User: The target is a peptidoglycan-binding protein from Actinomadura syzygii: MPWATPTLLKGSTGPRVKWLQDALVGLGYELDVAGAFGRDTKKGVLAFQKGHRDENGNKLAADGEYGHHSARALFIAHGGAPQHAI
The starting minibinder is: SLDKMRKNFYPNDPEIRKLLKEAIEEVIEKLKKGTKKERERLIEKALKDFRKKAEKKVKDKDLRELGDEFLREYLELNDMFIQRKREAAAQ

Predicted starting complex, target first:
Amino acid sequence: MPWATPTLLKGSTGPRVKWLQDALVGLGYELDVAGAFGRDTKKGVLAFQKGHRDENGNKLAADGEYGHHSARALFIAHGGAPQHAI
Amino acid sequence: SLDKMRKNFYPNDPEIRKLLKEAIEEVIEKLKKGTKKERERLIEKALKDFRKKAEKKVKDKDLRELGDEFLREYLELNDMFIQRKREAAAQ
């Protein structure tokens, strides 16, 4: 799980947060790409989780925390893997 | 393919993107067959080759590490879906 390790959540900072923010902006969420995981980033992650499923077709945990399954779902949403008919 | 991914999602360094595209194109079709051990070996070889080229061409260690992590996730996730499709077709 190297892409989303460690889990990104409110208070997280750095280039991995900046890439998460860029990826959310790329899907149409409105937030600053500042490299600091704040309230707007949490809201964006939560909204993403509610609208997407994990790589196995299960509901994502809608907790606003960017973990492994949310990372794979975001990866798929950006065209990183074939979409399945789930 | 990497060309279908939105540019905002992965390392936005032109050299890293070029190396990622090369590595993916070398391996992705080969994942459509072979044993699990053979496919794992292909993925690890692609990662090794990526690291060697990136060390020569890209000085930013953080970008190299993120590119390496991206490539591993891309290949492993695509391998998983490829094998699921093969298994479904065999049933």
Where does it sit?

Advisor: Its first and fourth helices face the target's helical residues, including W19, R72, F75 and H78, and the loops around W3, E55 and G80. All structures and binding effects here come from computation, not measurement. Swaps always name binder residues.

User: Tell me plainly whether P11→W with R84→H helps or harms binding.

Advisor: It harms predicted binding. R84, in helix 4, hydrogen-bonds to the target's E55 backbone and N56, whereas the shorter histidine only grazes N56. The new loop tryptophan just brushes the target's W19, and the pose shifts. Either swap could be responsible.

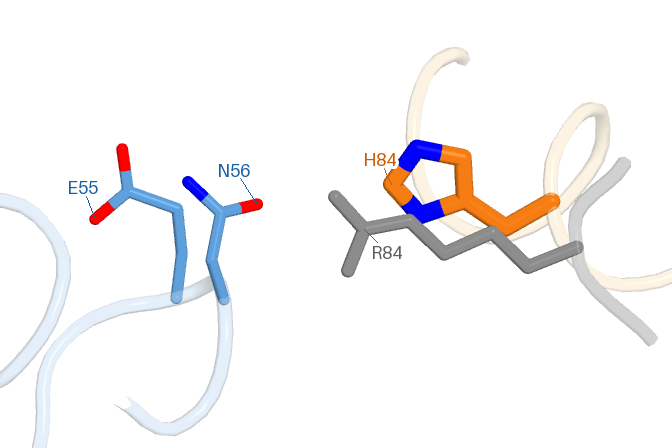
R84→H beside target E55 and N56, with the old side chain gray, the new one orange and target residues blue. Dashes in these pictures mark polar contacts in a single prediction; the text goes by what most predictions agree on, which may be fewer bonds.

User: Consider M80→F with R84→I. Does that raise, lower or preserve binding?

Advisor: It lowers predicted binding. M80 normally rests against the target's E55, and isoleucine cannot supply R84's side-chain hydrogen bonds. The variant has no reliable pose, so its contacts are unknown.

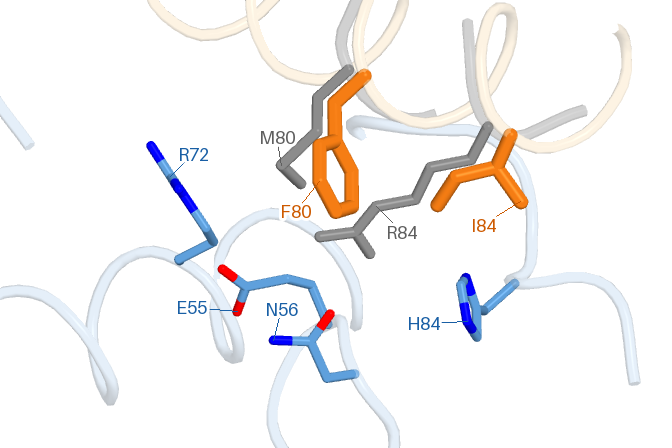
R84→I and M80→F with target E55, N56, R72 and H84.

User: Imagine changing only R84→P. How would affinity compare?

Advisor: Predicted affinity is far lower, again without a trustworthy pose. Proline cannot make arginine's hydrogen bonds and probably disrupts helix 4 too. The starting design remains the reference.

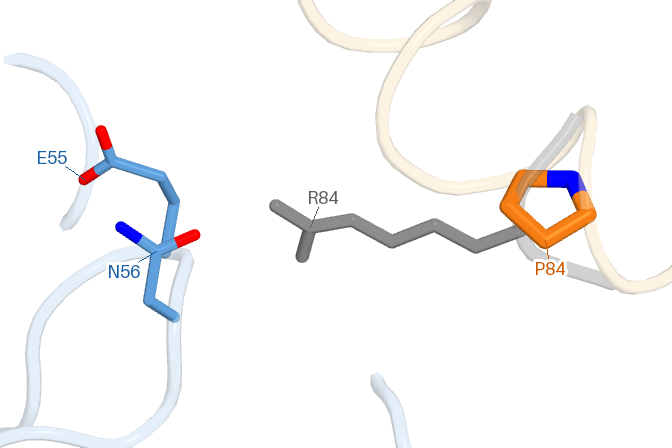
R84→P laid onto the earlier design's pose, with target E55 and N56.

User: Does Y10→F with E73→M enhance binding?

Advisor: Yes, it enhances predicted binding and becomes the reference. Loop position 10 grazes the target's W19 either way. In helix 4, methionine gives up the salt bridge to the target's R72 and contact with W3, but keeps packing on R72 and F75 and adds A71. A nonpolar chain may suit that patch, though neither swap is tested alone.

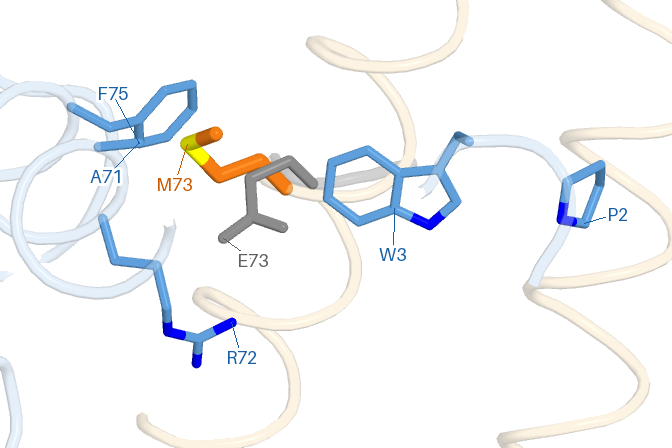
E73→M among target P2, W3, A71, R72 and F75.

User: Can you tell me whether R51→K improves affinity?

Advisor: No, predicted affinity is about steady, and the reference keeps R51. This helix 3 position stays positive, and neither side chain makes lasting contact with the target.

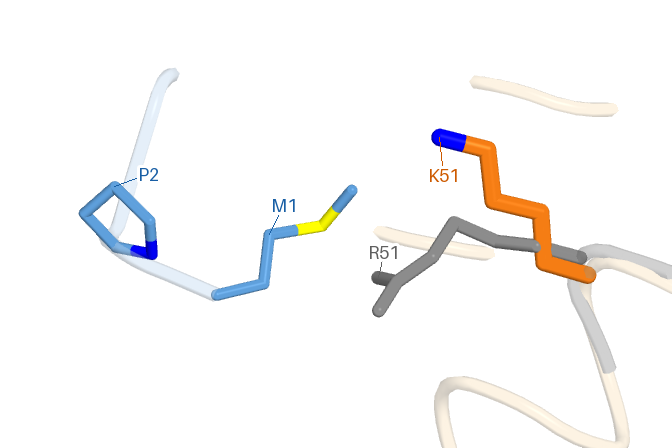
R51→K near target M1 and P2.

User: How does F10→A with R51→D fare?

Advisor: It is predicted to fare worse. Alanine loses the light touch on the target's W19, while position 51 reverses charge and still makes no contact. The binder's L77 and N78 also lose packing. Either the missing ring or the new charge could matter.

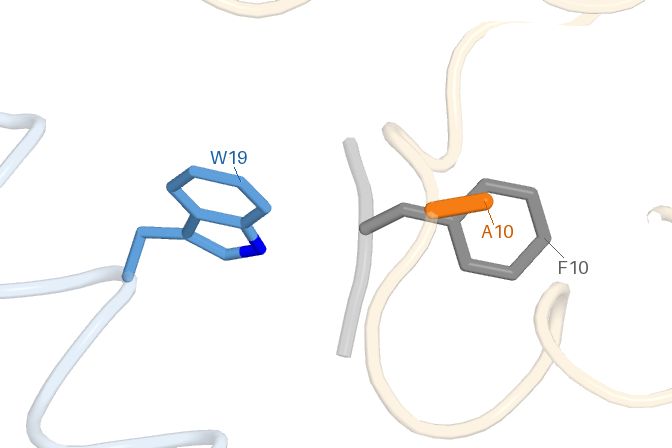
F10→A beside target W19.

User: Does F9→Q with D62→E help or harm?

Advisor: It harms modelled binding. F9, in helix 1, nestles among the target's A23, L74, F75 and H78, and glutamine retains only H78. Position 62 touches the target's P15 either way, so losing the ring from a largely hydrophobic patch is the likelier cause.

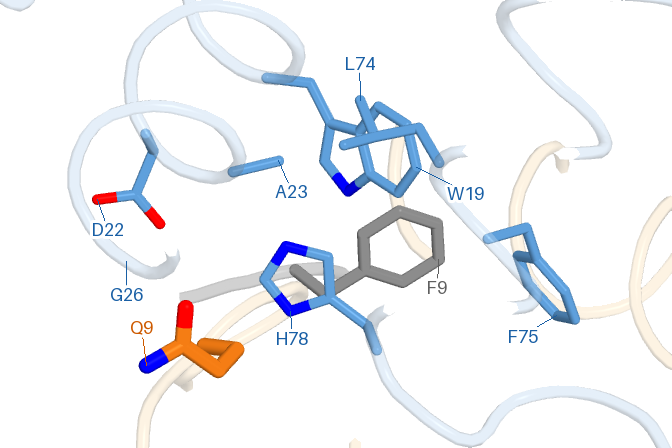
F9→Q with target W19, D22, A23, G26, L74, F75 and H78.

User: Consider F81→K. Is binding raised, lowered or preserved?

Advisor: Predicted binding is raised greatly, making this the reference. The helix 4 phenylalanine lies against the target's I76, A81 and P82; lysine instead runs along P82, Q83 and H84. Elsewhere, the binder's N8 gains a hydrogen bond to target H78, and its P11 meets target D22. A flexible, polar-tipped chain may fit this loop better and let helix 1 settle.

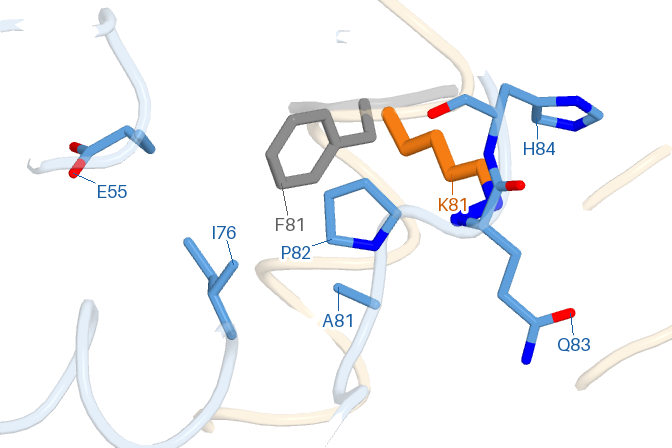
F81→K with target E55, I76, A81, P82, Q83 and H84.

User: Imagine the reference with only Y74→M. How does affinity compare?

Advisor: It is predicted to be far lower. The tyrosine in helix 4 lies against the target's G80, while methionine contacts F75 instead. Glycine leaves the backbone exposed, and a flat ring probably covers it better.

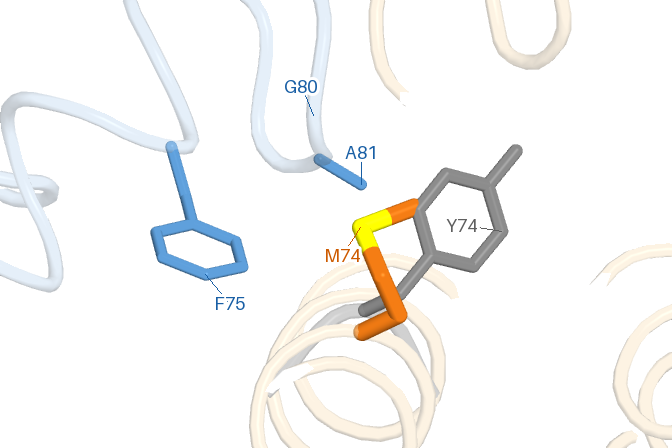
Y74→M with target F75, G80 and A81.

User: Does L63→D with R86→K enhance binding?

Advisor: No, it sharply reduces predicted binding. Neither helix 4 position holds a target contact before or after, yet the binder's N8 loses target H78 and its F10 loses W19. Replacing leucine with a charge may disturb the binder's own packing.

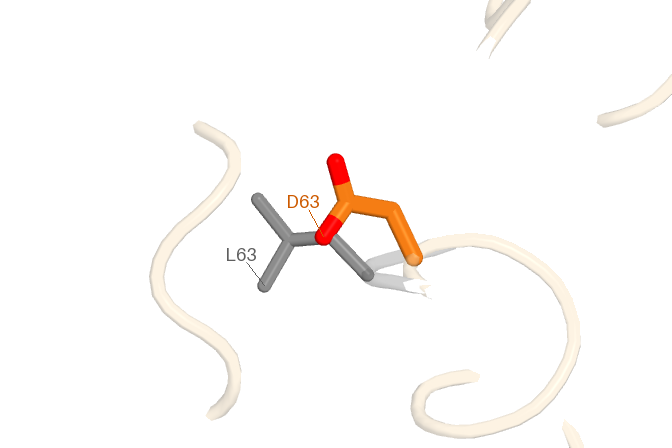
L63→D, with no target residue close enough to draw.

User: Can you say whether Q83→E improves affinity?

Advisor: No, computed affinity drops steeply. Neither residue at this helix 4 position steadily touches the target. The binder's N8 loses its hydrogen bond to target H78, but the contacts do not explain so large an effect.

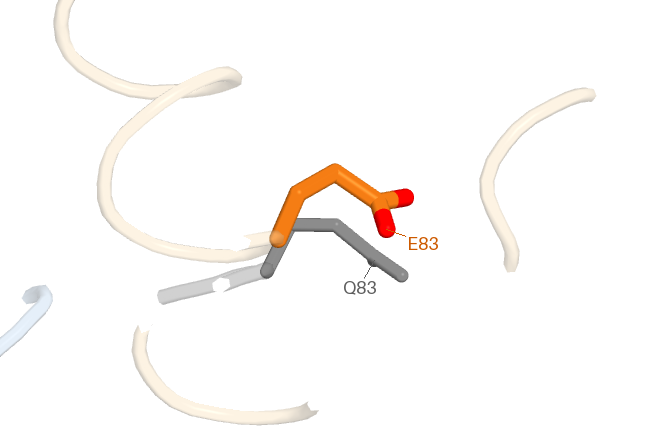
Q83→E, with no target residue near enough to show.

User: How does the combination of M5→L, R6→L, N78→S and K81→F fare?

Advisor: It fares far worse in the prediction. In helix 1, L5 keeps methionine's contacts with the target's F75, H78 and G80, and position 6 stays out of contact. S78 only skims the target's loop. F81 trades the target's Q83 and H84 for E55 and I76, and the binder's Y74 leaves G80. Undoing the earlier lysine gain is a plausible cause, though not isolated here.

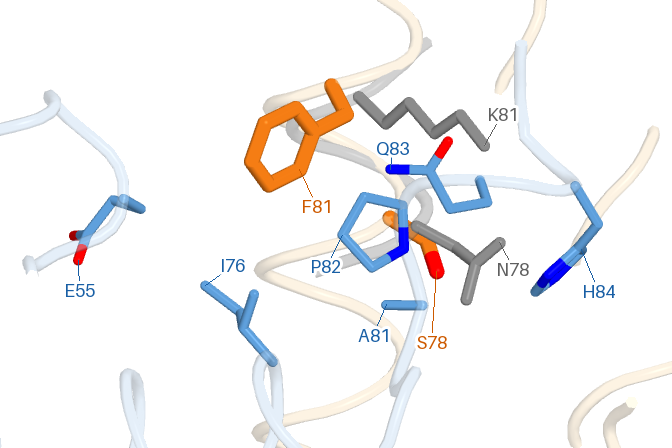
K81→F and N78→S with target E55, I76, A81, P82, Q83 and H84.

User: Tell me plainly whether P11→A with L77→S helps or harms.

Advisor: It harms predicted binding severely, and no dependable pose emerges. In the reference, P11 touches the target's D22, and L77 in helix 4 packs against its R72, I76 and A81. Small, polar serine probably cannot fill that space, though losing proline may also loosen the binder's loop.

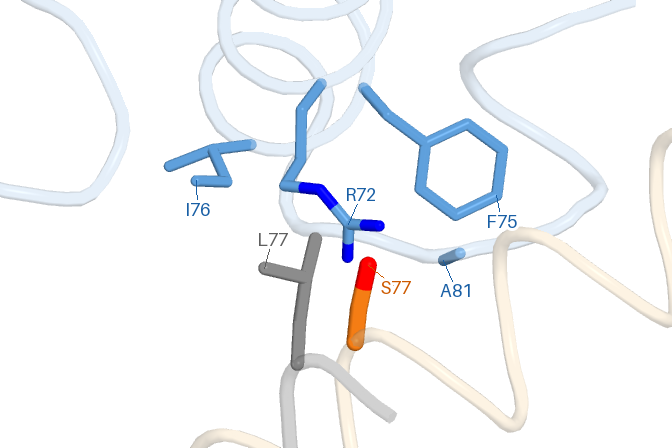
L77→S with target R72, F75, I76 and A81.

User: Consider G34→A, M73→Q, N78→Q and K85→E together. Do they raise, lower or preserve binding?

Advisor: They raise predicted binding, and all carry into the new reference. Q73 keeps packing on the target's R72 and F75 and adds a hydrogen bond to R72. Q78 hydrogen-bonds to the target's G80 backbone, and the binder's E76 gains a salt bridge with target R72. A34 and E85 make no steady contact. The new polar pairings may explain the gain, but no single swap can be credited.

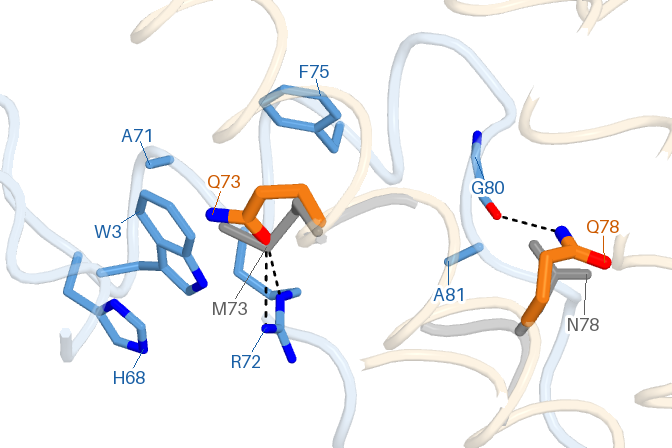
M73→Q and N78→Q with target W3, H68, A71, R72, F75, G80 and A81.

User: Imagine F70→L alone. How would affinity compare?

Advisor: Expected affinity is far lower. F70, in helix 4, spans the target's W19 and F75, while leucine reaches only W19. The pose shifts, and the binder's N8 loses target G26 and H78. The ring seems to hold the binder in register between these aromatics.

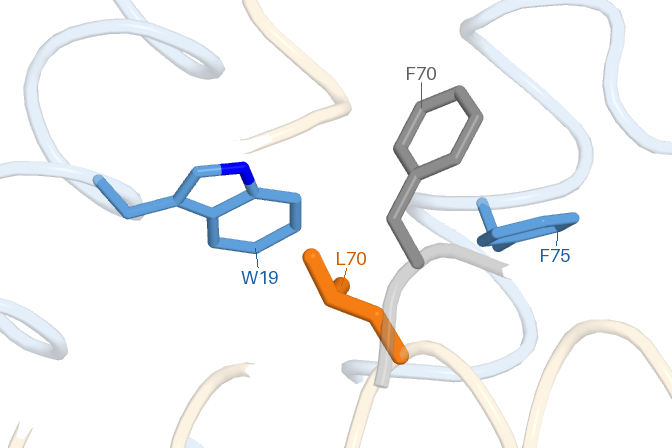
F70→L with target W19 and F75.

User: Does R51→Q with R72→H enhance binding?

Advisor: No, it greatly reduces predicted binding. In this reference, both binder arginines lie against the target's W3. Glutamine loses that contact, histidine keeps it, and helix 1 loses contacts with target H78. Long, positive side chains may suit the tryptophan ring, but the two effects cannot be separated.

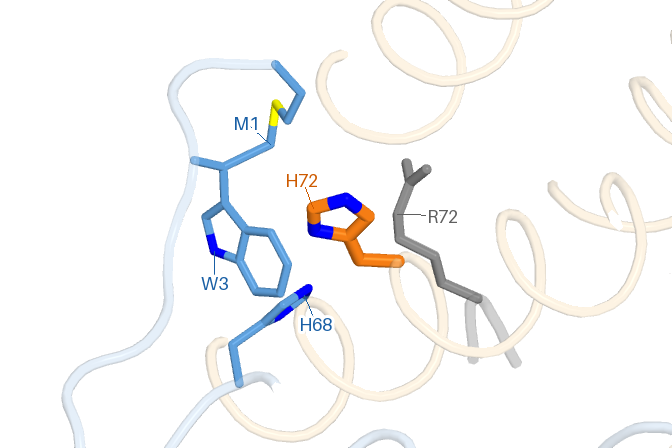
The binder's R72→H with target M1, W3 and H68.

User: Can you tell me whether Q73→S with E76→K improves affinity?

Advisor: No, predicted affinity drops. Serine touches the target's W3 and F75 but loses the hydrogen bond to its R72. Lysine also touches W3, giving up the salt bridge to that same arginine. Leaving it without these partners probably accounts for the loss.

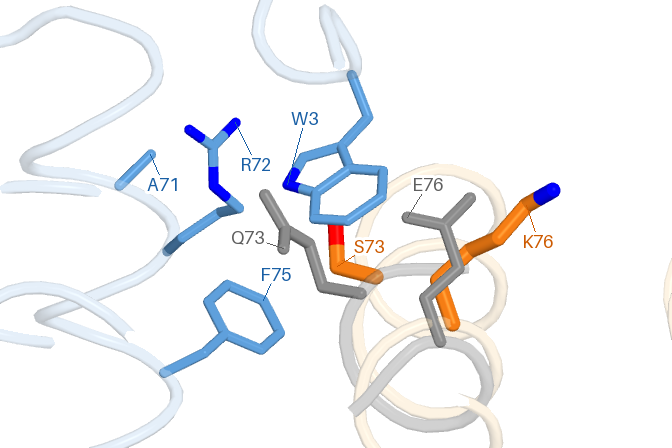
Q73→S and E76→K with target W3, A71, R72 and F75.

User: Which design is best overall?

Advisor: The one carrying Y10→F, G34→A, E73→Q, N78→Q, F81→K and K85→E. Its predicted binding is far better than the start's, and its interface is modelled with confidence: SLDKMRKNFFPNDPEIRKLLKEAIEEVIEKLKKATKKERERLIEKALKDFRKKAEKKVKDKDLRELGDEFLRQYLELQDMKIQREREAAAQ

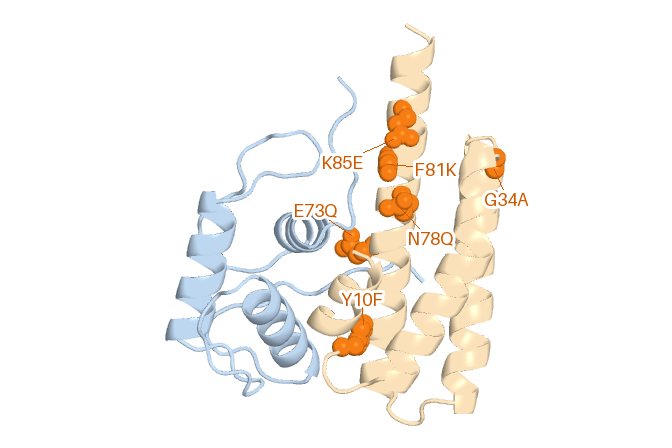
The whole final complex, with the target pale blue, the binder pale orange and side chains that differ from the start as orange spheres.

User: What does this target want from a binder?

Advisor: The predictions favor a hydrophobic center: aromatic rings at binder positions 9 and 70 against the target's W19 and F75, tyrosine at 74 over its G80, and leucine at 77 beside its I76. Around that center, they favor Q73 and E76 facing the target's R72, Q78 reaching its G80 backbone, R84 bonding to its E55 and N56, and arginines at 51 and 72 against its W3. Lysine is preferred to phenylalanine at 81, although it holds no steady contact in the final model.

The evidence is most direct at 70, 74, 81 and 84, which are swapped alone; the rest comes from combined swaps. The predictions disfavor shrinking the central side chains, putting proline at 84, or facing the target's R72 with lysine at 76. They also warn against assuming that positions away from the interface are free to change, since variants with a new acid at 63 or 83 fare far worse.